Designing a small binder for a gp16 family protein

The target is a gp16 family protein from Motilimonas, and the sequence used here may be a single domain of it. The binding site is largely helical and rich in lysines, with some flanking loops. The binder is a 64-residue miniprotein with three helices.

Target sequence: MTTAHRKSLITRIHIAKAQLKLDDDIYQAILASATKGKTSCSTMSLPELMAVMAAFEQRGFKTQKPTRKPANKTKAVRAPELAKINAIWRTMHQQGFVRDGSERALTAYSKRITGIAQLTWLQSNQASRVLESLKKWHTREMVKQLGEQPKNSQGKTPSYATICDIFQQAQGEQP

Starting binder: SEAEEINDALLDLFILARDNEDVEYAEIVLEALRTSVRDYEDDAFNNAIEDSEEFLAEMARLAQ

Predicted structure:
């Protein structure tokens, strides 16, 4: 129970920083003042998170969550999103990660994730889920072939686009 | 993990704001996600942030 409350508070504190348009220095000063020196939510106890939330409420933050809209207000998938989905599918097929590169096979994959029979019927959020799923699958296959997880200059996971570039360079070095 | 659950919730909220065409709130949530990813050092969300930034940049271009 307290874990769910902790996550909710941390989420709201980050939203409060963004909504009040606080720069990092002011944000950290508020956190430190409410907690006797802590500047990161990740290290705070539940009472400390509650104190920070109260400080933001004193500054005028009001929690507001968007309500889920009725299904009849759905947005159709956009052409650029469809183009990205198709491009990744073709690339994965060319690289040998997908045996059947046809649109029929892509549609079947998408239907498994979203339950929607046609790519052009996807709502925008459903198209995003397909795109993220494809990027995750493609990344797993590229990393598996590379034999190691690529890292950026800060020792962190690079962007999908960067991983794709690394993989293509590695493929060009081998017949 | 705690970081993954918080970041997933923020990304879901961004997608909801985007689907509602609430660009201002979507930008607020994306900044919140950046703060959370930095706070937890959670590299797994770099791709999602990049995709979200590309979307907002595209919206800005279409508004010109």
């Amino acid at each position: 129970m307290t874990t769910a409350h902790r996550k909710s508070l941390i989420t709201r504190i980050h939203i409060a920083k963004a909504q009040l348009k606080l720069d990092d220095d002011i944000y950290q000063a508020i956190l430190a003042s409410a907690t006797k020196g802590k500047t990161s939510c990740s290290t705070m106890s539940l009472p400390e998170l509650m104190a920070v939330m109260a400080a933001f409420e004193q500054r005028g933050f009001k929690t507001q969550k968007p309500t889920r809209k009725p299904a009849n207000k759905t947005k159709a998938v956009r052409a650029p999103e469809l183009a990205k989905i198709n491009a990744i599918w073709r690339t994965m097929h060319q690289q040998g990660f997908v045996r059947d590169g046809s649109e029929r096979a892509l549609t079947a994959y998408s239907k498994r994730i979203t339950g929607i029979a046609q790519l052009t019927w996807l709502q925008s959020n459903q198209a995003s889920r397909v795109l993220e799923s494809l990027k995750k699958w493609h990344t797993r296959e590229m990393v598996k072939q590379l034999g190691e997880q690529p890292k950026n200059s800060q020792g962190k996971t690079p962007s999908y686009a960067t991983i794709c570039d690394i993989f293509q360079q590695a493929q060009g070095e081998q017949p | 993990s705690e970081a993954e659950e918080i970041n997933d919730a923020l990304l879901d909220l961004f997608i909801l704001a985007r689907d509602n065409e609430d660009v201002e709130y979507a930008e607020i949530v994306l900044e919140a996600l950046r703060t959370s990813v930095r706070d937890y050092e959670d590299d797994a969300f770099n791709n999602a942030i990049e995709d979200s930034e590309e979307f907002l940049a595209e919206m800005a271009r279409l508004a010109q």

Every structure and binding outcome here is a computer prediction, not a measurement. Each round applies script-chosen substitutions to the reference, meaning the best binder so far. Substituted residues always belong to the binder, and target residues are identified as such.

1. Q: Glu5, in helix 1, forms a salt bridge with target Lys7, while Glu50, in helix 3, only grazes target Ser159, Tyr160 and Ala161. Is predicted binding impaired by Glu5Val/Glu50Phe? A: Yes, severely, so the starting design remains the reference. The model can no longer place the binder with confidence. Valine cannot pair with a lysine's charge, and phenylalanine adds a bulky ring at the edge of the site. Either could be responsible.

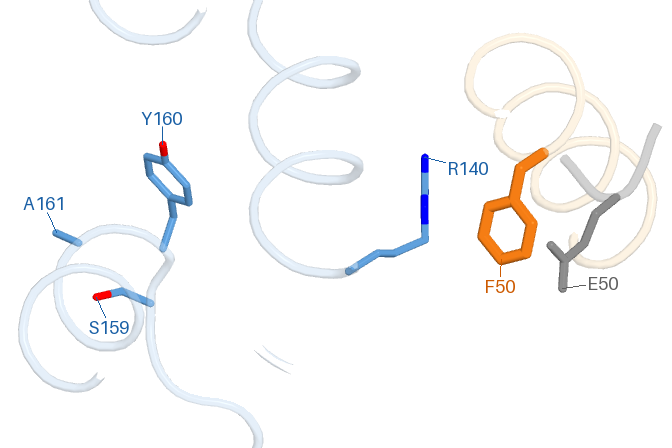
Glu50Phe near target Arg140, Ser159, Tyr160 and Ala161, with the old side chain in gray, the new one in orange and target residues in blue. In every panel, a dashed line is a polar contact in that particular model; only those that persist from model to model count as bonds in the text.

2. Q: Tyr25, in helix 2, rests against target Pro66, and Asp51, in helix 3, forms a salt bridge with target Lys135. Should I expect Tyr25Met/Asp51Ser to leave binding intact, or change it? A: Expect a change for the worse, and the pair is dropped. Met25 finds no lasting partner. Ser51 hydrogen bonds to target Glu132 and Lys135, while binder Asp39 loses its bond to the backbone of target Cys41. The serine's neutral bonds may not make up for the lost charge pair and ring contact.

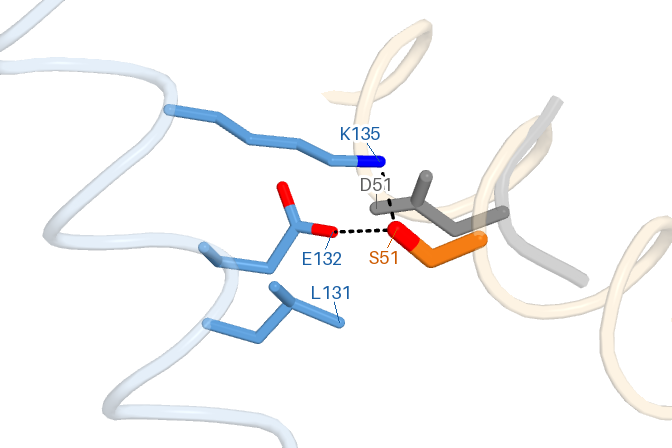
Asp51Ser beside target Leu131, Glu132 and Lys135.

3. Q: Ala32, in helix 2, sits against target His14 and Ile15, whereas Met59, in helix 3, has no regular contact with the target. How does Ala32Leu/Met59Lys rate for predicted affinity: positive, negative or null? A: Strongly negative, most likely, so the reference stands. No reliable complex emerges. Alanine lets helices approach closely, and leucine may prop them apart. Lys59 could also disturb the binder's own packing.

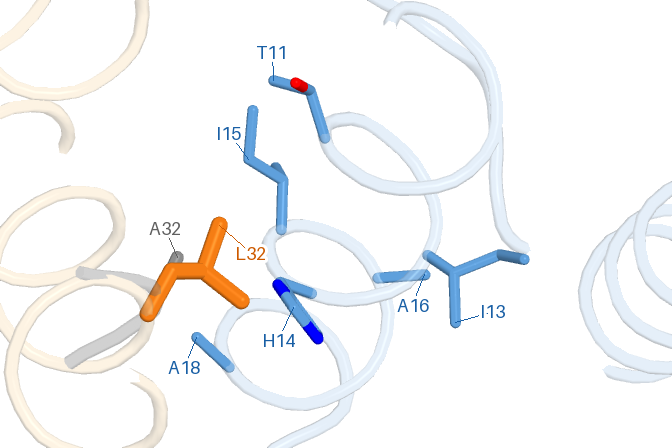
Ala32Leu laid onto the reference pose, near target Thr11, His14, Ile15 and Ala18.

4. Q: Glu58 and Leu62 lie toward the end of helix 3, and neither touches the target consistently. Is predicted binding impaired by Glu58Asp/Leu62Phe? A: Yes, it is impaired, and neither substitution is kept. The new residues also stay clear of the target, although binder Phe55 now meets target Glu81. The contacts do not explain the decline.

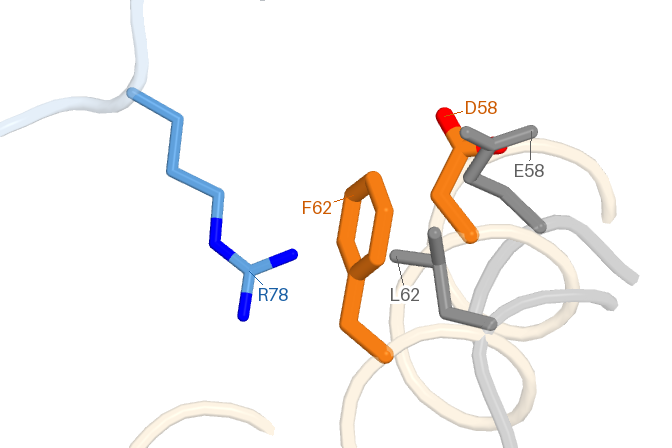
Glu58Asp/Leu62Phe, shown with target Arg78.

5. Q: Glu31, in helix 2, forms a salt bridge with target Lys17 and touches target Ala18. Glu54, in helix 3, pairs with target Lys84. Should I expect Glu31Ile/Glu54Lys to preserve binding, or alter it? A: Alter it, for the worse, according to the model, so the reference is unchanged. Ile31 retains only the alanine contact, and Lys54 has no steady partner. The binder shifts, separating its Ile15 from target Asn125 and breaking its Asp51 bridge to target Lys135. Removing two acids and adding a base probably suits this lysine-rich surface poorly.

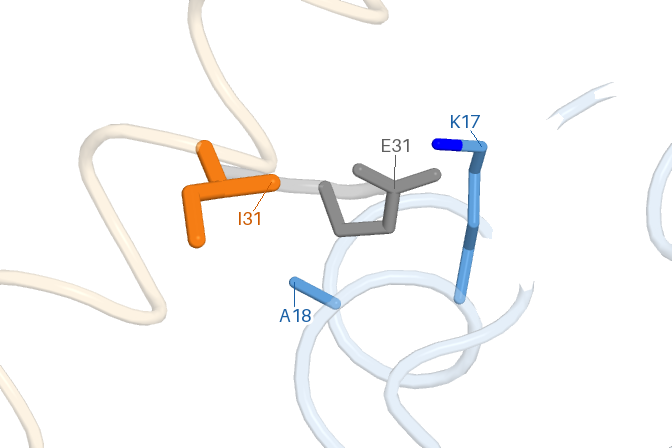
Glu31Ile beside target Lys17 and Ala18.

6. Q: Ala32 lies against target His14 and Ile15, and Ala48, in helix 3, just brushes target Glu132. Is Ala32Gln/Ala48Val positive, negative or null for predicted affinity? A: Most likely very negative, and it is discarded. The model finds no dependable binding arrangement. A polar replacement at position 32 fares like the earlier greasy one, which suggests that size is the problem, though Val48 may contribute.

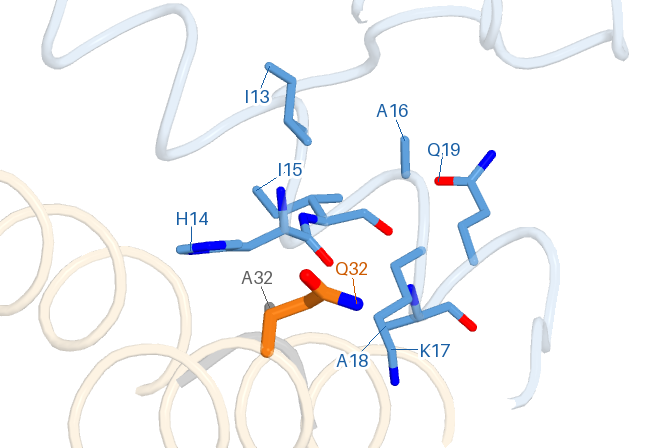
Ala32Gln laid onto the reference pose, near target His14, Ile15, Ala18 and Gln19.

7. Q: Glu2, in helix 1, forms a salt bridge with target Arg6. Asp39, in helix 2, touches target Ser40 and hydrogen bonds to the backbone of target Cys41. Does Glu2Asp/Asp39Gln impair predicted binding? A: Yes, badly, and the reference stays. The binder's position becomes uncertain. The shorter Asp2 may struggle to reach the arginine, and Gln39 gives up a carboxylate well suited to accepting backbone hydrogen bonds. This round cannot separate the two effects.

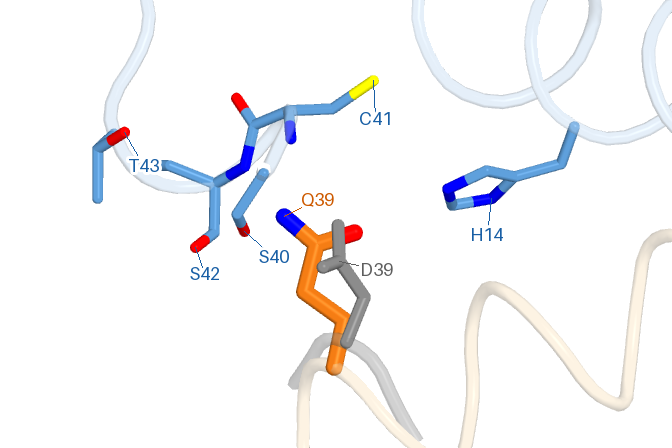
Asp39Gln laid onto the reference pose, near target His14, Ser40, Cys41 and Ser42.

8. Q: Ala32 nestles against target His14 and Ile15, while Glu58 has no settled partner on the target. Should I expect Ala32Ile/Glu58Asn to leave binding as it is, or change it? A: Expect it to become much worse, so the pair is set aside. No trustworthy complex is predicted. Three larger residues at position 32 have now given this result, each with a different companion substitution, which strengthens the case for crowding.

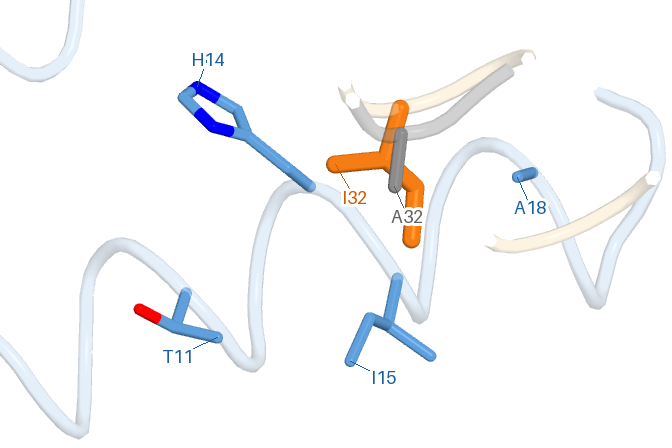
Ala32Ile laid onto the reference pose, near target Thr11, His14, Ile15 and Ala18.

9. Q: In helix 1, Leu10 leans on target Thr11 and Ile15, and Leu16 makes no sustained target contact. How would you rate Leu10Phe/Leu16Asp for predicted affinity? A: Strongly positive, most likely, and this becomes the reference. Phe10 keeps the leucine's partners and also reaches target His14. Asp16 touches target Pro70 and hydrogen bonds to the backbone of target Ala71. Elsewhere, binder Ile6, Ile15 and Asp19 gain contacts with target Thr11, Ser128 and Lys75, respectively, while binder Ser36 no longer packs against target His14. The ring plausibly fills space along the target helix, and the aspartate gives a neighboring loop a polar partner. Either or both may drive the gain.

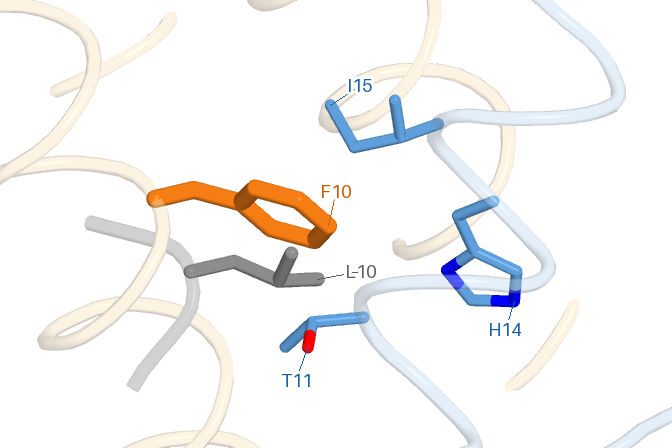
Leu10Phe beside target Thr11, His14 and Ile15.

10. Q: Arg38, in helix 2, pairs with target Asp24 but lies near the like charge of target Lys17. Asp39 now hydrogen bonds to target His14 and the loop from target Ser40 to Ser42. Is predicted binding impaired by Arg38Tyr/Asp39Glu? A: Not at all; it is enhanced, and both substitutions enter the reference. Tyr38 only skims target Gln28. Glu39 keeps the aspartate's bonds and adds a hydrogen bond to target Tyr27. Binder Leu11, Leu13 and Arg18 pick up target Arg129, Ile15 and Glu81, respectively, while binder Ile6 leaves target Thr11. The longer acid probably helps through its reach, and relief from the arginine's repulsion may offset the lost salt bridge.

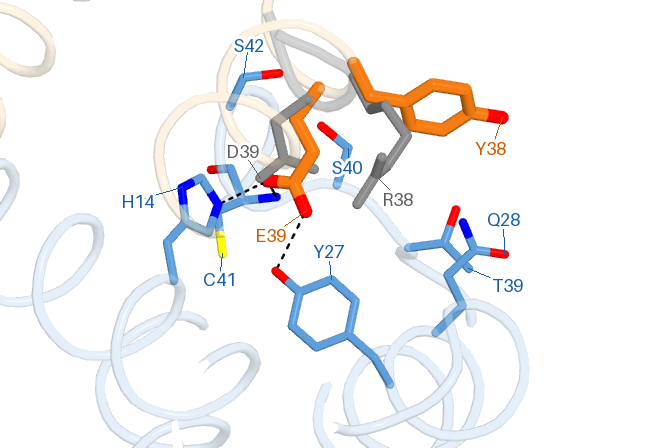
Arg38Tyr/Asp39Glu near target His14, Tyr27, Gln28, Ser40, Cys41 and Ser42.

11. Q: In helix 1, Asn7 lightly touches target Glu132, and Ile15 lies against target Asn125 and Ser128. Should I expect Asn7Gln/Ile15Val to leave binding intact, or change it? A: The predicted change is for the worse, so the round 10 design stays. Gln7 has no consistent partner, and Val15 trades target Ser128 for Ser124 while keeping Asn125. Binder Asp8 and Leu11 both lose contact with target Arg129. The smaller valine may seat helix 1 less snugly here, though Gln7 could share the blame.

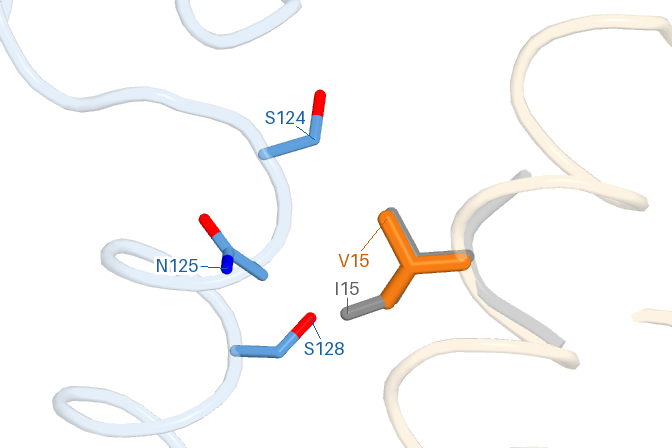
Ile15Val beside target Ser124, Asn125 and Ser128.

12. Q: In helix 2, Ser36 hydrogen bonds to target His14, and Tyr40 rests on target Ile10 and Ser42. Does Ser36Glu/Tyr40Glu rate as positive, negative or null for predicted affinity? A: Sharply negative, most likely, and it is not carried forward. The model cannot settle on a complex. Glu36 may be too large beside the histidine, and Glu40 puts a charge where a ring covered a hydrophobic side chain. Acids do not appear to help everywhere, even on a basic surface.

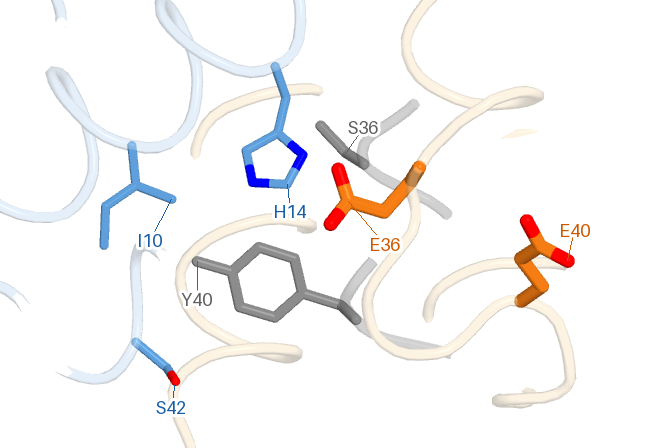
Ser36Glu/Tyr40Glu near target Ile10, His14 and Ser42.

13. Q: Ala32 still contacts target His14 and Ile15, and Tyr40 still contacts target Ile10 and Ser42. Is predicted binding impaired by Ala32Ile/Tyr40Phe? A: Yes, greatly, and the reference holds. Again there is no reliable placement. Isoleucine at position 32 accompanied the same result in round 8, making it the likelier cause. That leaves the value of the tyrosine's hydroxyl unresolved.

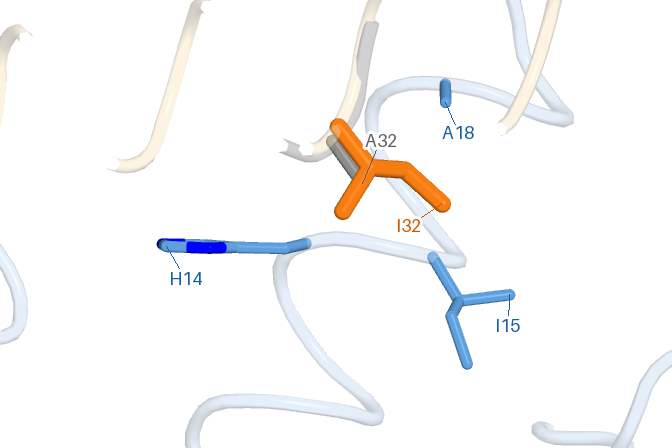
Ala32Ile beside target His14, Ile15 and Ala18.

14. Q: Asn20, in helix 1, is in glancing contact with target Arg68 and Lys75, and Glu54 forms a salt bridge with target Lys84. Should I expect Asn20Gln/Glu54Asp to leave binding alone, or change it? A: Expect a change for the better, and this design becomes the reference. Gln20 has no steady partner and Asp54 scarcely reaches target Lys84, so their own contacts do not explain the gain. Binder Glu58, however, now forms a salt bridge with target Arg78, which may compensate. Unlike the lysine in round 5, aspartate also preserves the negative charge at position 54.

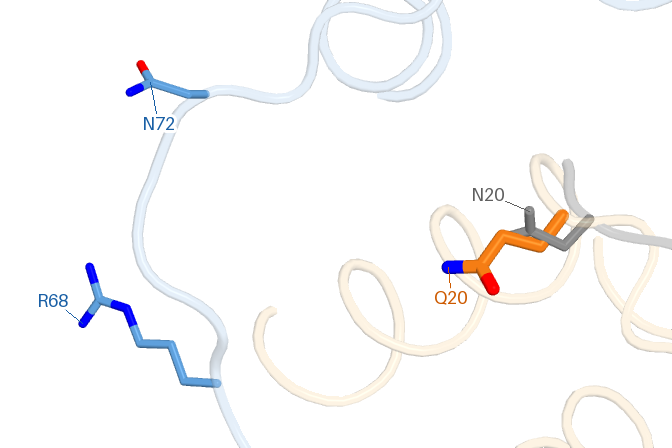
Asn20Gln, shown with target Arg68 and Asn72.

15. Q: Phe10 sits against target Thr11 and Ile15, while Glu31 pairs with target Lys17 and touches target Ala18. What rating does Phe10Ile/Glu31Asp earn for predicted affinity? A: Heavily negative, most likely, so neither is adopted. Ile10 touches only target Thr11, and Asp31 keeps the alanine contact but loses the salt bridge. Binder Arg18 pulls away from target Arg78 and Glu81, and binder Glu39 loses a backbone bond to target Ser40. Both replacements seem to lack the necessary reach, though their individual costs are unknown.

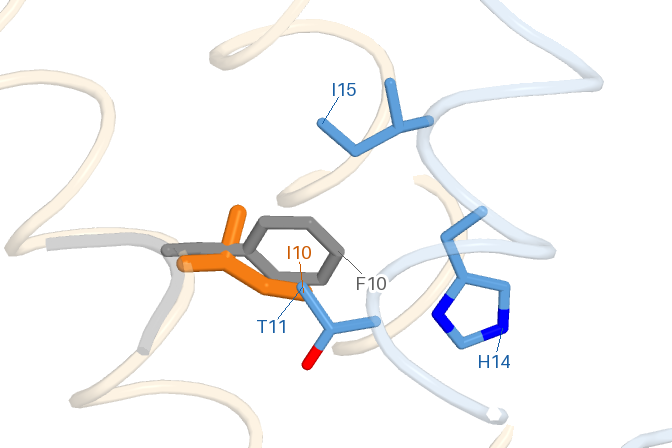
Phe10Ile beside target Thr11, His14 and Ile15.

16. Q: Leu13, in helix 1, touches target Thr67. Glu39 hydrogen bonds to target His14, Tyr27 and the Ser40 to Ser42 loop. Is predicted binding impaired by Leu13Pro/Glu39Tyr? A: Yes, drastically, and the reference is retained. No convincing complex remains. Proline tends to break helices, and tyrosine puts a large neutral ring where a carboxylate held several polar groups together. Either might be enough.

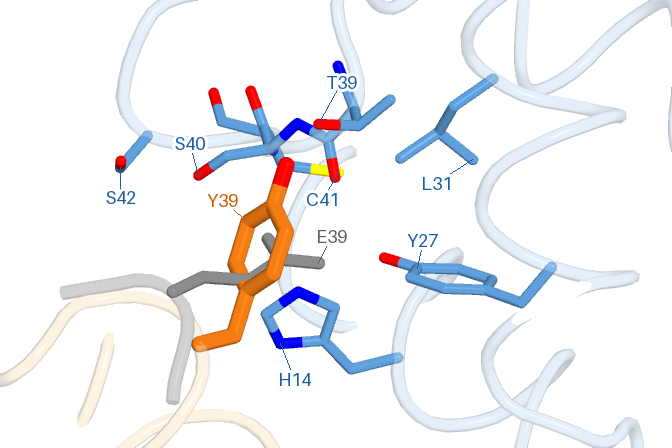
Glu39Tyr laid onto the reference pose, near target His14, Tyr27, Leu31, Ser40 and Cys41.

The best design overall comes from round 14. It carries Leu10Phe/Leu16Asp/Asn20Gln/Arg38Tyr/Asp39Glu/Glu54Asp, has a confidently modelled interface, and is predicted to bind far better than the starting design.

Final binder: SEAEEINDAFLDLFIDARDQEDVEYAEIVLEALRTSVYEYEDDAFNNAIEDSEDFLAEMARLAQ

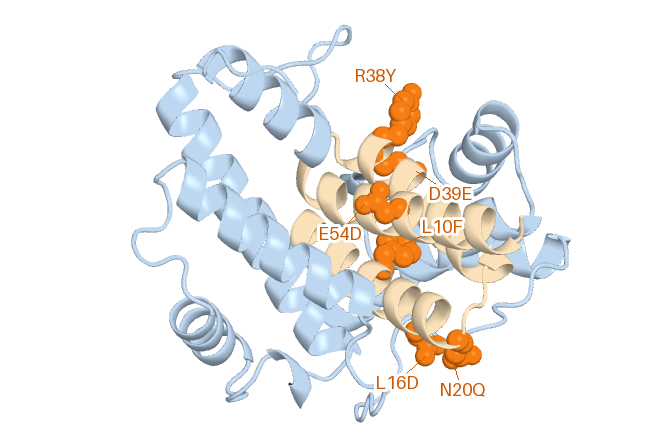
The whole final complex, with the target in pale blue, the binder in pale orange and side chains that differ from the start as orange spheres.

Because substitutions came in pairs, preferences at single positions are inferences. The predictions favor a close fit around target Thr11, His14 and Ile15, with a large aromatic residue at binder position 10, alanine at 32 and a small hydrogen-bonding serine at 36. They favor an acid at 39, preferably glutamate, to link target His14, Tyr27 and the Cys41 backbone. The best model also keeps binder Tyr40 against target Ile10, and binder Ile15 against target Asn125 and Ser128.

Around this core, the predictions favor acids that reach the target's basic residues: binder Glu2 for target Arg6, Glu31 for Lys17, Glu50 and Asp51 for Lys135, and Glu58 for Arg78. Binder Asp16 lies by target Lys69, and the salt bridge from binder position 54 appears dispensable. The models argue most consistently against enlarging binder position 32. More tentatively, they disfavor shortening the side chains at 10, 15 and 31, removing well-placed acids, putting glutamates at 36 and 40, and introducing proline into helix 1.